Substitutions in a minibinder against a DUF458 domain-containing protein

The surface covered by the binder was mostly a face of beta strands on a DUF458 domain-containing protein, with small and hydrophobic side chains in the middle and charged residues and loops around them. The 92-residue minibinder laid its first helix across this face, with some support from its second. All structures and binding outcomes here came from prediction, not measurement.

Target sequence: MLEFLHNSLGLRLTVPGVVREIIEFMRADLTRRYKVTIGTDSELIRGTHADFVTAIVVHRVGNGGRYFWRRMDNMRMHTLRERIVKEVLISLDIAKDTLSELKKFPLPEFDFEIHIDVGENGPTKAMIQEVVGMVRANNFEPKTKPESYAASNVADRHV

Starting binder sequence: NDFRDDIYDALFFEFIFAAARLGRRRHARRDAQDRAQRIGERALEFIEQTDDVESAAELLRLFKAAVENGNEDDIRRFEDALRRFRAEAARR

This is the structural model for those sequences.
């Protein structure tokens, strides 16, 4: 099934197209470390359906980044848990395709991670261990969102 | 280090997701929210060009306030902050 993402200019790209832009970005400065992270977020519409947005972020460590995104509309969701699990499953599907395409090219080492976006206001906190386990079971590195990076002790959790 | 890199990524995702939510409501939005969205897109361009976590965090806070409240004061604060941070980055 052919799926399209958009770059920051709004241009539609296939996964191979996204990968070509990532490669160009990395090859523009081979002295840097790169991280490729994929995450999905959702919003309920009328309490019964959810729209999902997936983003791929390429971080040139110390020097900004690039992003790509895709929206999937109008999925029926019954519970918060169902919605959070679907977010992770969508990210995993895109990550598998993206990493598979990246591995076709000789590139410098880069980190490849799944961003777990569980919301800022705490009701999904209990699910964090479950979704981290899902990501690890699929051989990807999970990265959770800090609860509050302006006012919290997030540094202590990552040391 | 790795912690600042993780924060940059998280802020980048939060900004992208907030902008996508605002863009979805386009046909029902007020003119003020359209302006906030345009400024938000310019802020994403800034985030793409810099690894300044502190500026990105403040821009996200101001973007969320501008989107949520939709009043001229919050939008002006957001726009002024973006203009200031871009000017500071250009001077380095």
């Amino acid at each position: 099934m052919l799926e399209f993402l958009h770059n920051s200019l709004g241009l539609r790209l296939t996964v191979p197209g996204v990968v070509r832009e990532i490669i160009e970005f990395m090859r523009a400065d081979l002295t840097r470390r790169y991280k490729v992270t994929i995450g999905t977020d959702s919003e309920l519409i009328r309490g019964t359906h959810a729209d999902f947005v997936t983003a791929i972020v390429v971080h040139r460590v110390g020097n900004g980044g690039r992003y790509f995104w895709r929206r999937m509309d109008n999925m029926r969701m019954h519970t918060l848990r169902e919605r959070i699990v679907k977010e992770v499953l969508i990210s995993l599907d895109i990550a598998k395709d993206t990493l598979s395409e990246l591995k076709k090219f000789p590139l410098p080492e880069f980190d490849f991670e799944i961003h777990i976006d569980v919301g800022e206001n705490g009701p999904t906190k209990a699910m964090i261990q479950e979704v981290v386990g899902m990501v690890r079971a699929n051989n990807f590195e999970p990265k959770t969102k800090p609860e509050s990076y302006a006012a919290s002790n997030v540094a202590d959790r990552h040391v | 280090n790795d912690f600042r890199d993780d924060i940059y990524d998280a802020l980048f995702f939060e900004f992208i997701f907030a902008a996508a939510r605002l863009g979805r409501r386009r046909h029902a939005r007020r003119d003020a929210q359209d302006r906030a969205q345009r400024i938000g897109e310019r802020a994403l361009e800034f985030i793409e060009q810099t690894d300044d976590v502190e500026s990105a965090a403040e821009l996200l806070r101001l973007f969320k306030a501008a989107v949520e409240n939709g009043n001229e004061d919050d939008i002006r604060r957001f726009e002024d902050a973006l203009r200031r941070f871009r000017a500071e980055a250009a001077r380095r």

Each trial added substitutions to the parent, meaning the best design up to that point.

Under D5Y+Y8G, the first trial, predicted binding to the target was far worse. In the parent, binder D5 formed a salt bridge with target R33, while binder Y8 lay against target H59 and G64 and hydrogen-bonded to the backbone of G65. The variant could not be placed reliably, but losing a charge pair and an aromatic ring together plausibly loosened this end of the helix.

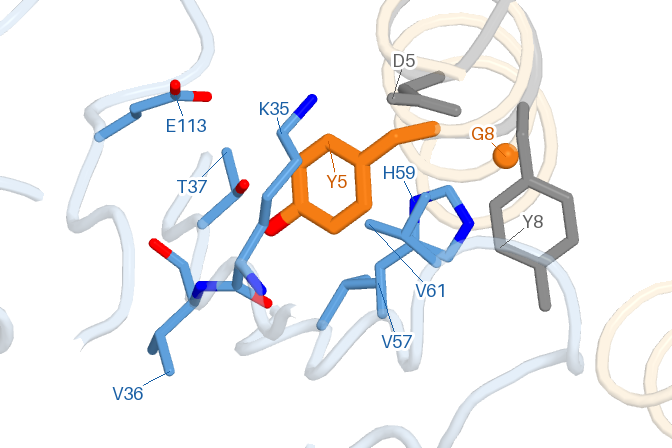
D5Y+Y8G laid onto the parent's pose, with old side chains gray, new ones orange and target residues, including K35, H59 and V61, blue. In every panel, a dashed line is a polar contact in that particular model; the text goes by what most predictions agree on, which may be fewer bonds.

In the calculations, D2M+E14F appeared to compromise binding severely. Binder D2 had paired with target R33, and binder E14 had paired with target K145 and hydrogen-bonded to Y149. No dependable pose emerged. Both substitutions put hydrophobic groups where acids had met basic partners, and either could have been responsible.

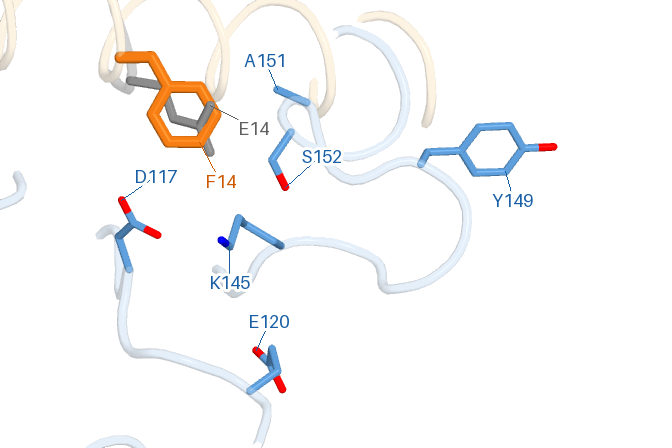
E14F near target D117, K145 and Y149.

With Q37R+I47L, predicted binding went up, and this variant became the parent. Both positions lay in the binder's second helix. Residue 37 had no lasting contact with the target before or after, and residue 47 only grazed target G64 and G65 in either form. Elsewhere, binder R24 lost its salt bridge to target E43. The contacts did not explain the gain.

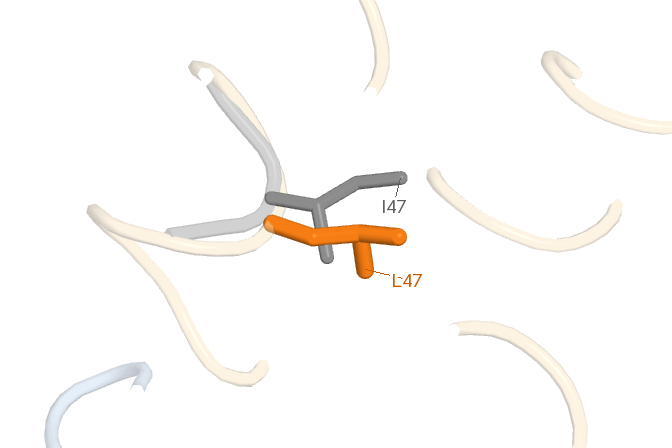
I47L, with no target residue near enough to be drawn.

The R21Y+R25W variant seemed, as modelled, to bind much less strongly than the parent. Binder R21, in the first helix, had formed a salt bridge with target D41, and binder R25, in the following loop, had formed one with target E43. The variant's placement was uncertain, but aromatic rings were probably poor replacements for positive charges beside this acidic patch.

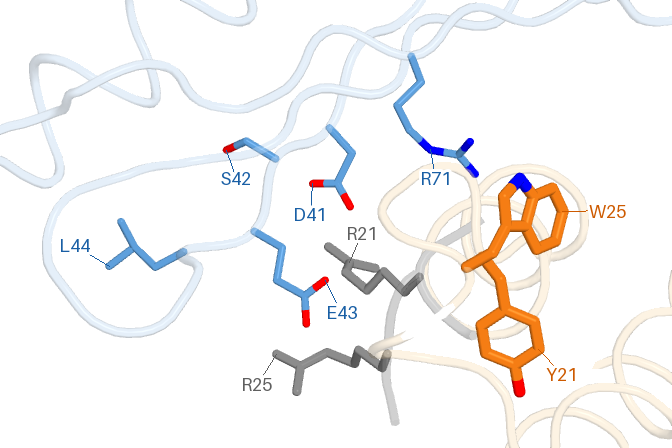
R21Y+R25W laid onto the parent's pose, near target D41, S42 and E43.

Under F13W+L44N, computed binding was far worse, and no convincing complex formed. Binder F13 had sat in the middle of the strands, against target T37, I38, G39, A55, V57 and H115, while binder L44 had rested on target Y67. Tryptophan may have been too large for the first site, or asparagine too polar for the second.

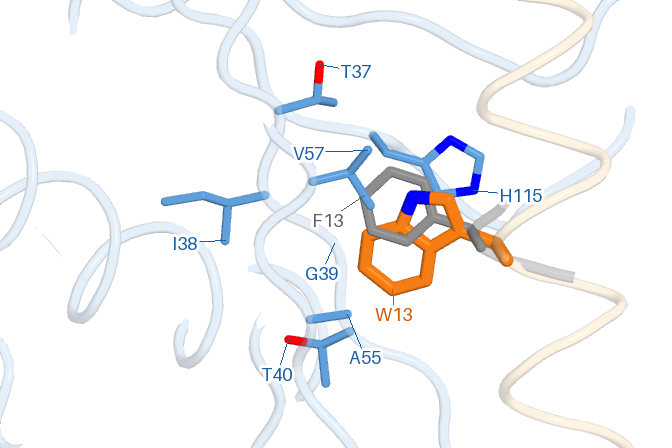
F13W laid onto the parent's pose, among target T37, G39, A55, V57 and H115.

By prediction, R21E+R24E appeared to weaken binding greatly. The two binder arginines had made salt bridges to target D41 and D51 respectively, although R24 also lay close to the like charge of target R71. With no reliable pose to inspect, the likeliest explanation was that reversing both charges turned attraction to the acidic patch into repulsion.

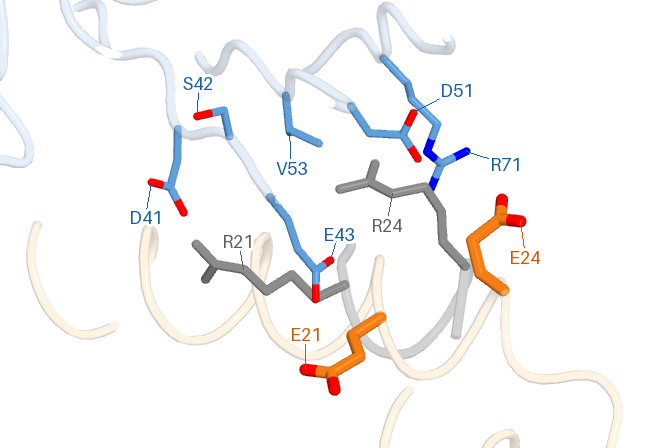
R21E+R24E laid onto the parent's pose, near target D41, E43, D51 and R71.

What happened with R24P+K64R was that predicted binding stayed about level, and the parent was kept. Proline at binder position 24 gave up the salt bridge to target D51 but also ended the close approach to target R71, so the effects may have cancelled. Binder position 64, in the third helix, made no stable contact either way, and binder E48 gained a backbone hydrogen bond to target R66. R24 therefore looked dispensable, at least in this pairing.

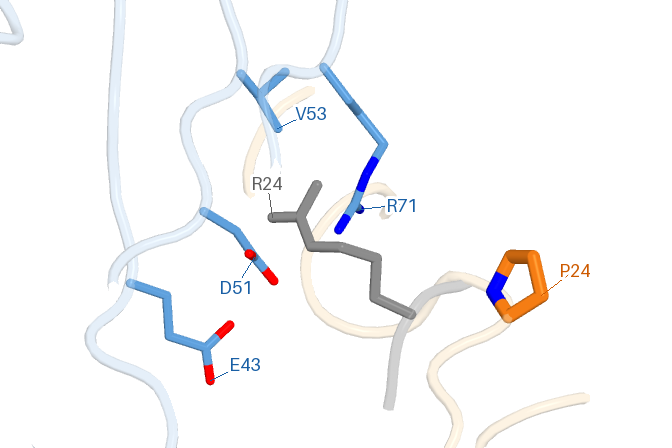
R24P near target E43, D51, V53 and R71.

It seemed from the modelling that the E14N+F17Y variant bound far less strongly than the parent. Binder E14 had paired with target K145, despite lying near D117, and binder F17 had nestled against target T40, D41, V53 and D117. The variant had no trustworthy pose. Asparagine could not keep the salt bridge, and the added hydroxyl at position 17 may have lacked room.

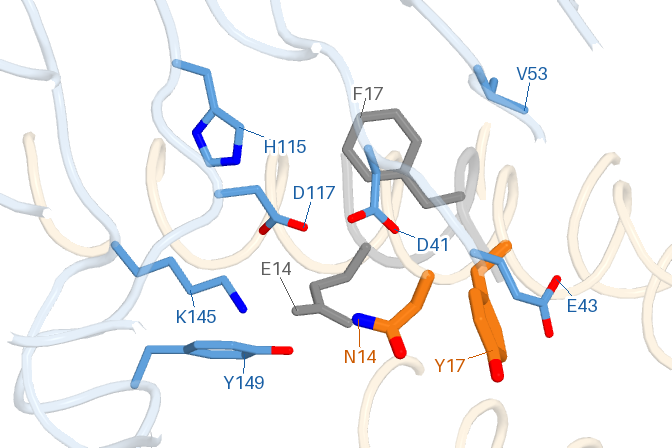
E14N+F17Y laid onto the parent's pose, near target D41, V53, D117 and K145.

Under D5E+F12Y, expected binding was far worse. Binder E5 kept the salt bridge to target R33 and the contacts with H59 and V61. Binder Y12 still lay on target V57 and Y67, and added contact and a hydrogen bond with the backbone of G65. Elsewhere, binder R24 regained target E43, while binder I7 lost touch with target P146. These modest shifts did not account for so large a loss, a reminder that an extra hydrogen bond guarantees nothing.

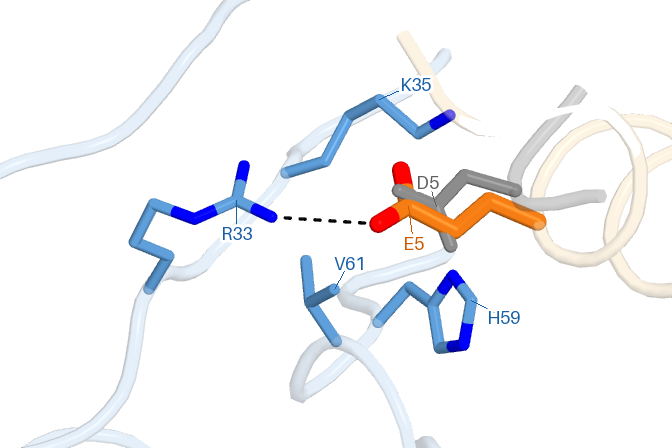
D5E near target R33, K35, H59 and V61.

According to the predictions, F17M+D51S appeared to compromise binding. Methionine at binder position 17 still met target T40, D41 and V53 but no longer reached D117. Binder D51, in a loop, had hydrogen-bonded to target H59 and the backbone of G62, whereas serine merely brushed G62 and N63. Binder I7 and Y8 also lost their respective contacts with target P146 and H59, so the cost may have been spread over several sites.

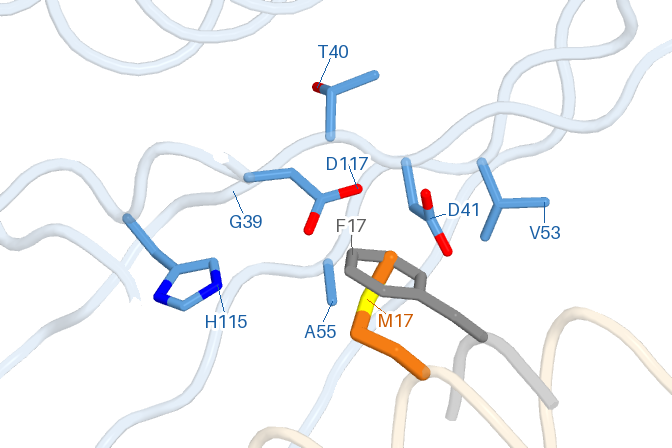
F17M near target T40, D41, V53 and D117.

With A10K+E48Y, computed binding went down sharply, leaving the binder's position unresolved. Binder A10 had fitted against target P146, where a long, positive side chain could have been crowded or repelled by nearby target lysines. Binder E48 had hydrogen-bonded to target S8, leaned on Y67 and made a backbone-to-backbone hydrogen bond with G65, an arrangement that tyrosine might have disturbed.

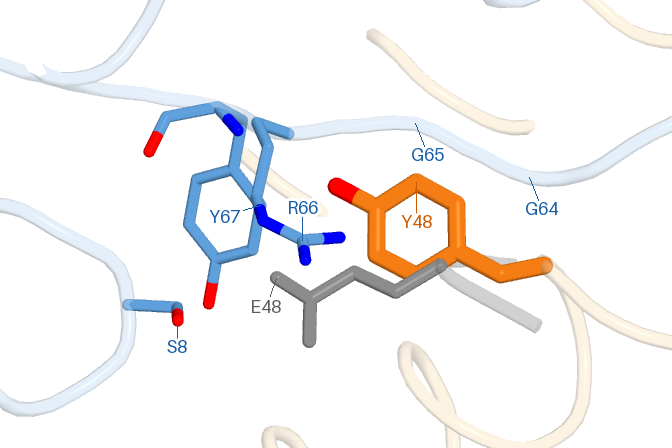
E48Y near target S8, G65, R66 and Y67.

The A20S+L44E variant was predicted to bind far less strongly than the parent. Binder A20 had touched target V53, and binder L44 had covered target Y67. The model gave no firm placement, but both substitutions brought polar groups into hydrophobic contacts, where shedding water is costly. This echoed the trial containing L44N, although neither trial isolated position 44.

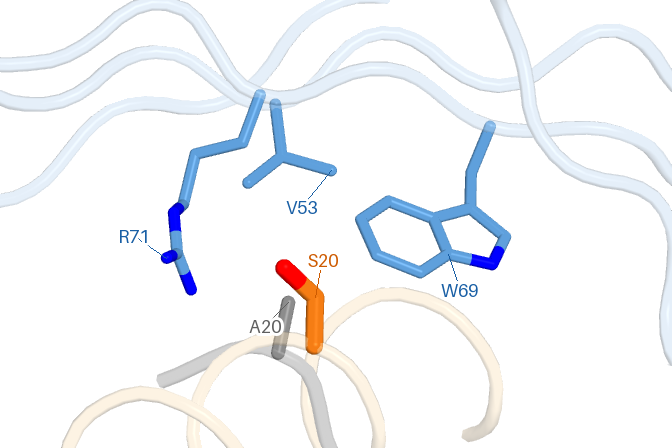
A20S near target V53, W69 and R71.

Under F13Y+R61L, modelled binding was far worse, with no credible pose. Binder R61, in the third helix, had made no persistent target contact, so suspicion fell on binder F13. As with tryptophan earlier, its site over target G39, A55 and V57 may have had no room for a larger, more polar ring. An effect of R61L on the binder's own fold could not be excluded.

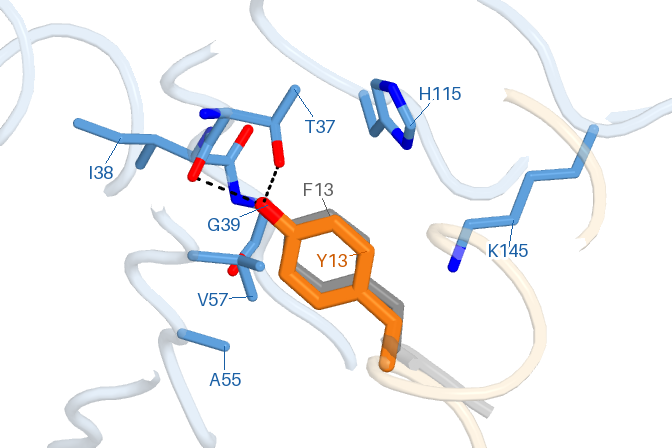
F13Y among target T37, G39, A55, V57 and H115.

In the calculations, F3Y+D9T appeared to boost binding, and both substitutions were carried forward. Binder D9 had formed a salt bridge with target K35 but also sat near the negative charge of target E113. Threonine gave up both and settled against target T37. Binder F3 had rested on target P146, whereas tyrosine only skimmed P146 and S148, and binder I7 also lost P146. Relief of repulsion, with new packing at position 9, was a plausible cause, though the two substitutions were not separated.

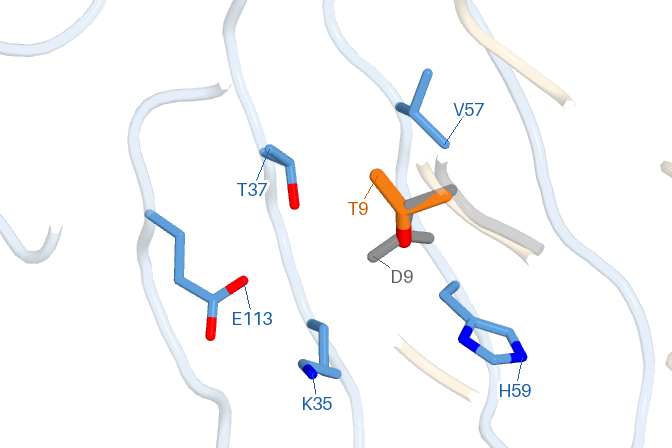
D9T near target K35, T37 and E113.

What happened with G40A+R76Q was that predicted binding rose, making this variant the parent. Neither binder position, 40 in the second helix or 76 in the fourth, held a consistent target contact before or after, so the contacts offered no explanation. Alanine favors a helix more than glycine does and may have steadied the binder, but that remained an inference.

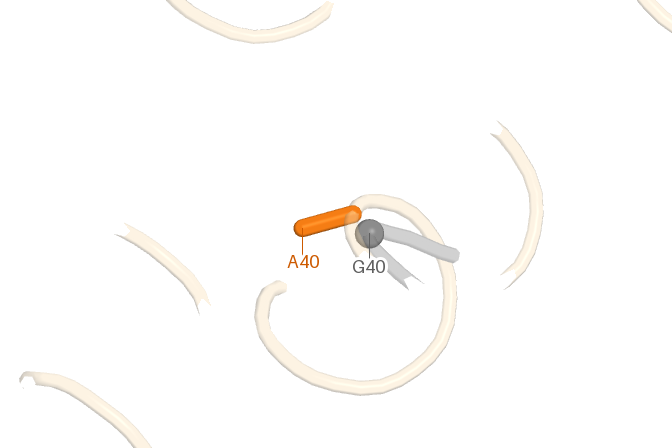
G40A, with no target residue close enough to be shown.

The best design overall carried F3Y+D9T+Q37R+G40A+I47L+R76Q. It was predicted to bind far better than the starting design, and its interface was modelled with confidence.

Final binder sequence: NDYRDDIYTALFFEFIFAAARLGRRRHARRDAQDRARRIAERALEFLEQTDDVESAAELLRLFKAAVENGNEDDIQRFEDALRRFRAEAARR

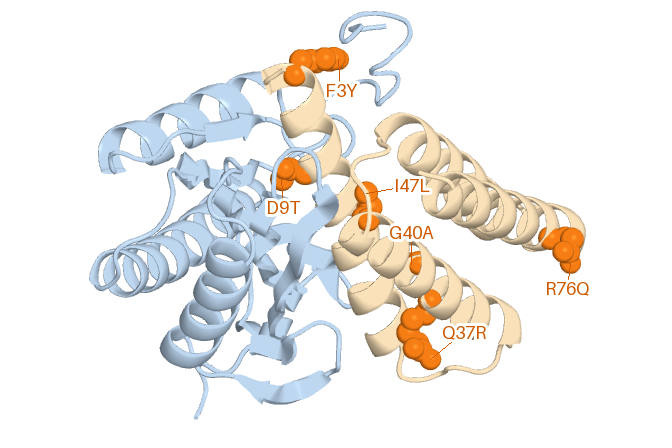
The whole final complex, with the target pale blue, the binder pale orange and side chains that differ from the start as orange spheres.

For this target, the predictions favored a helix presenting a closely fitted hydrophobic face to the strands. Binder F13 lay at its center over target G39, A55 and V57, flanked by binder F12, I16, F17 and a small A20, with binder L44 on target Y67. Binder I7, A10, L11 and L60 gathered around target Y149. At binder position 9, a small neutral threonine seemed to suit the mixed charges nearby.

Around that core, the favored design placed acids at binder positions 5, 6 and 14, facing target R33, K35 with K143, and K145 respectively. Binder Y8, E48 and D51 hydrogen-bonded to the target backbone between G62 and G65. Binder arginines faced the acidic end of the site, though R24 appeared replaceable and R21 ended without its salt bridge. Because substitutions came in pairs, individual blame stayed tentative, but the predictions argued against enlarging or hydroxylating the central phenylalanines, putting polar groups at binder positions 20 and 44, removing the acid at 14, or presenting acids to the target's acidic patch. They favored keeping that core intact while varying its margins and the helices behind it.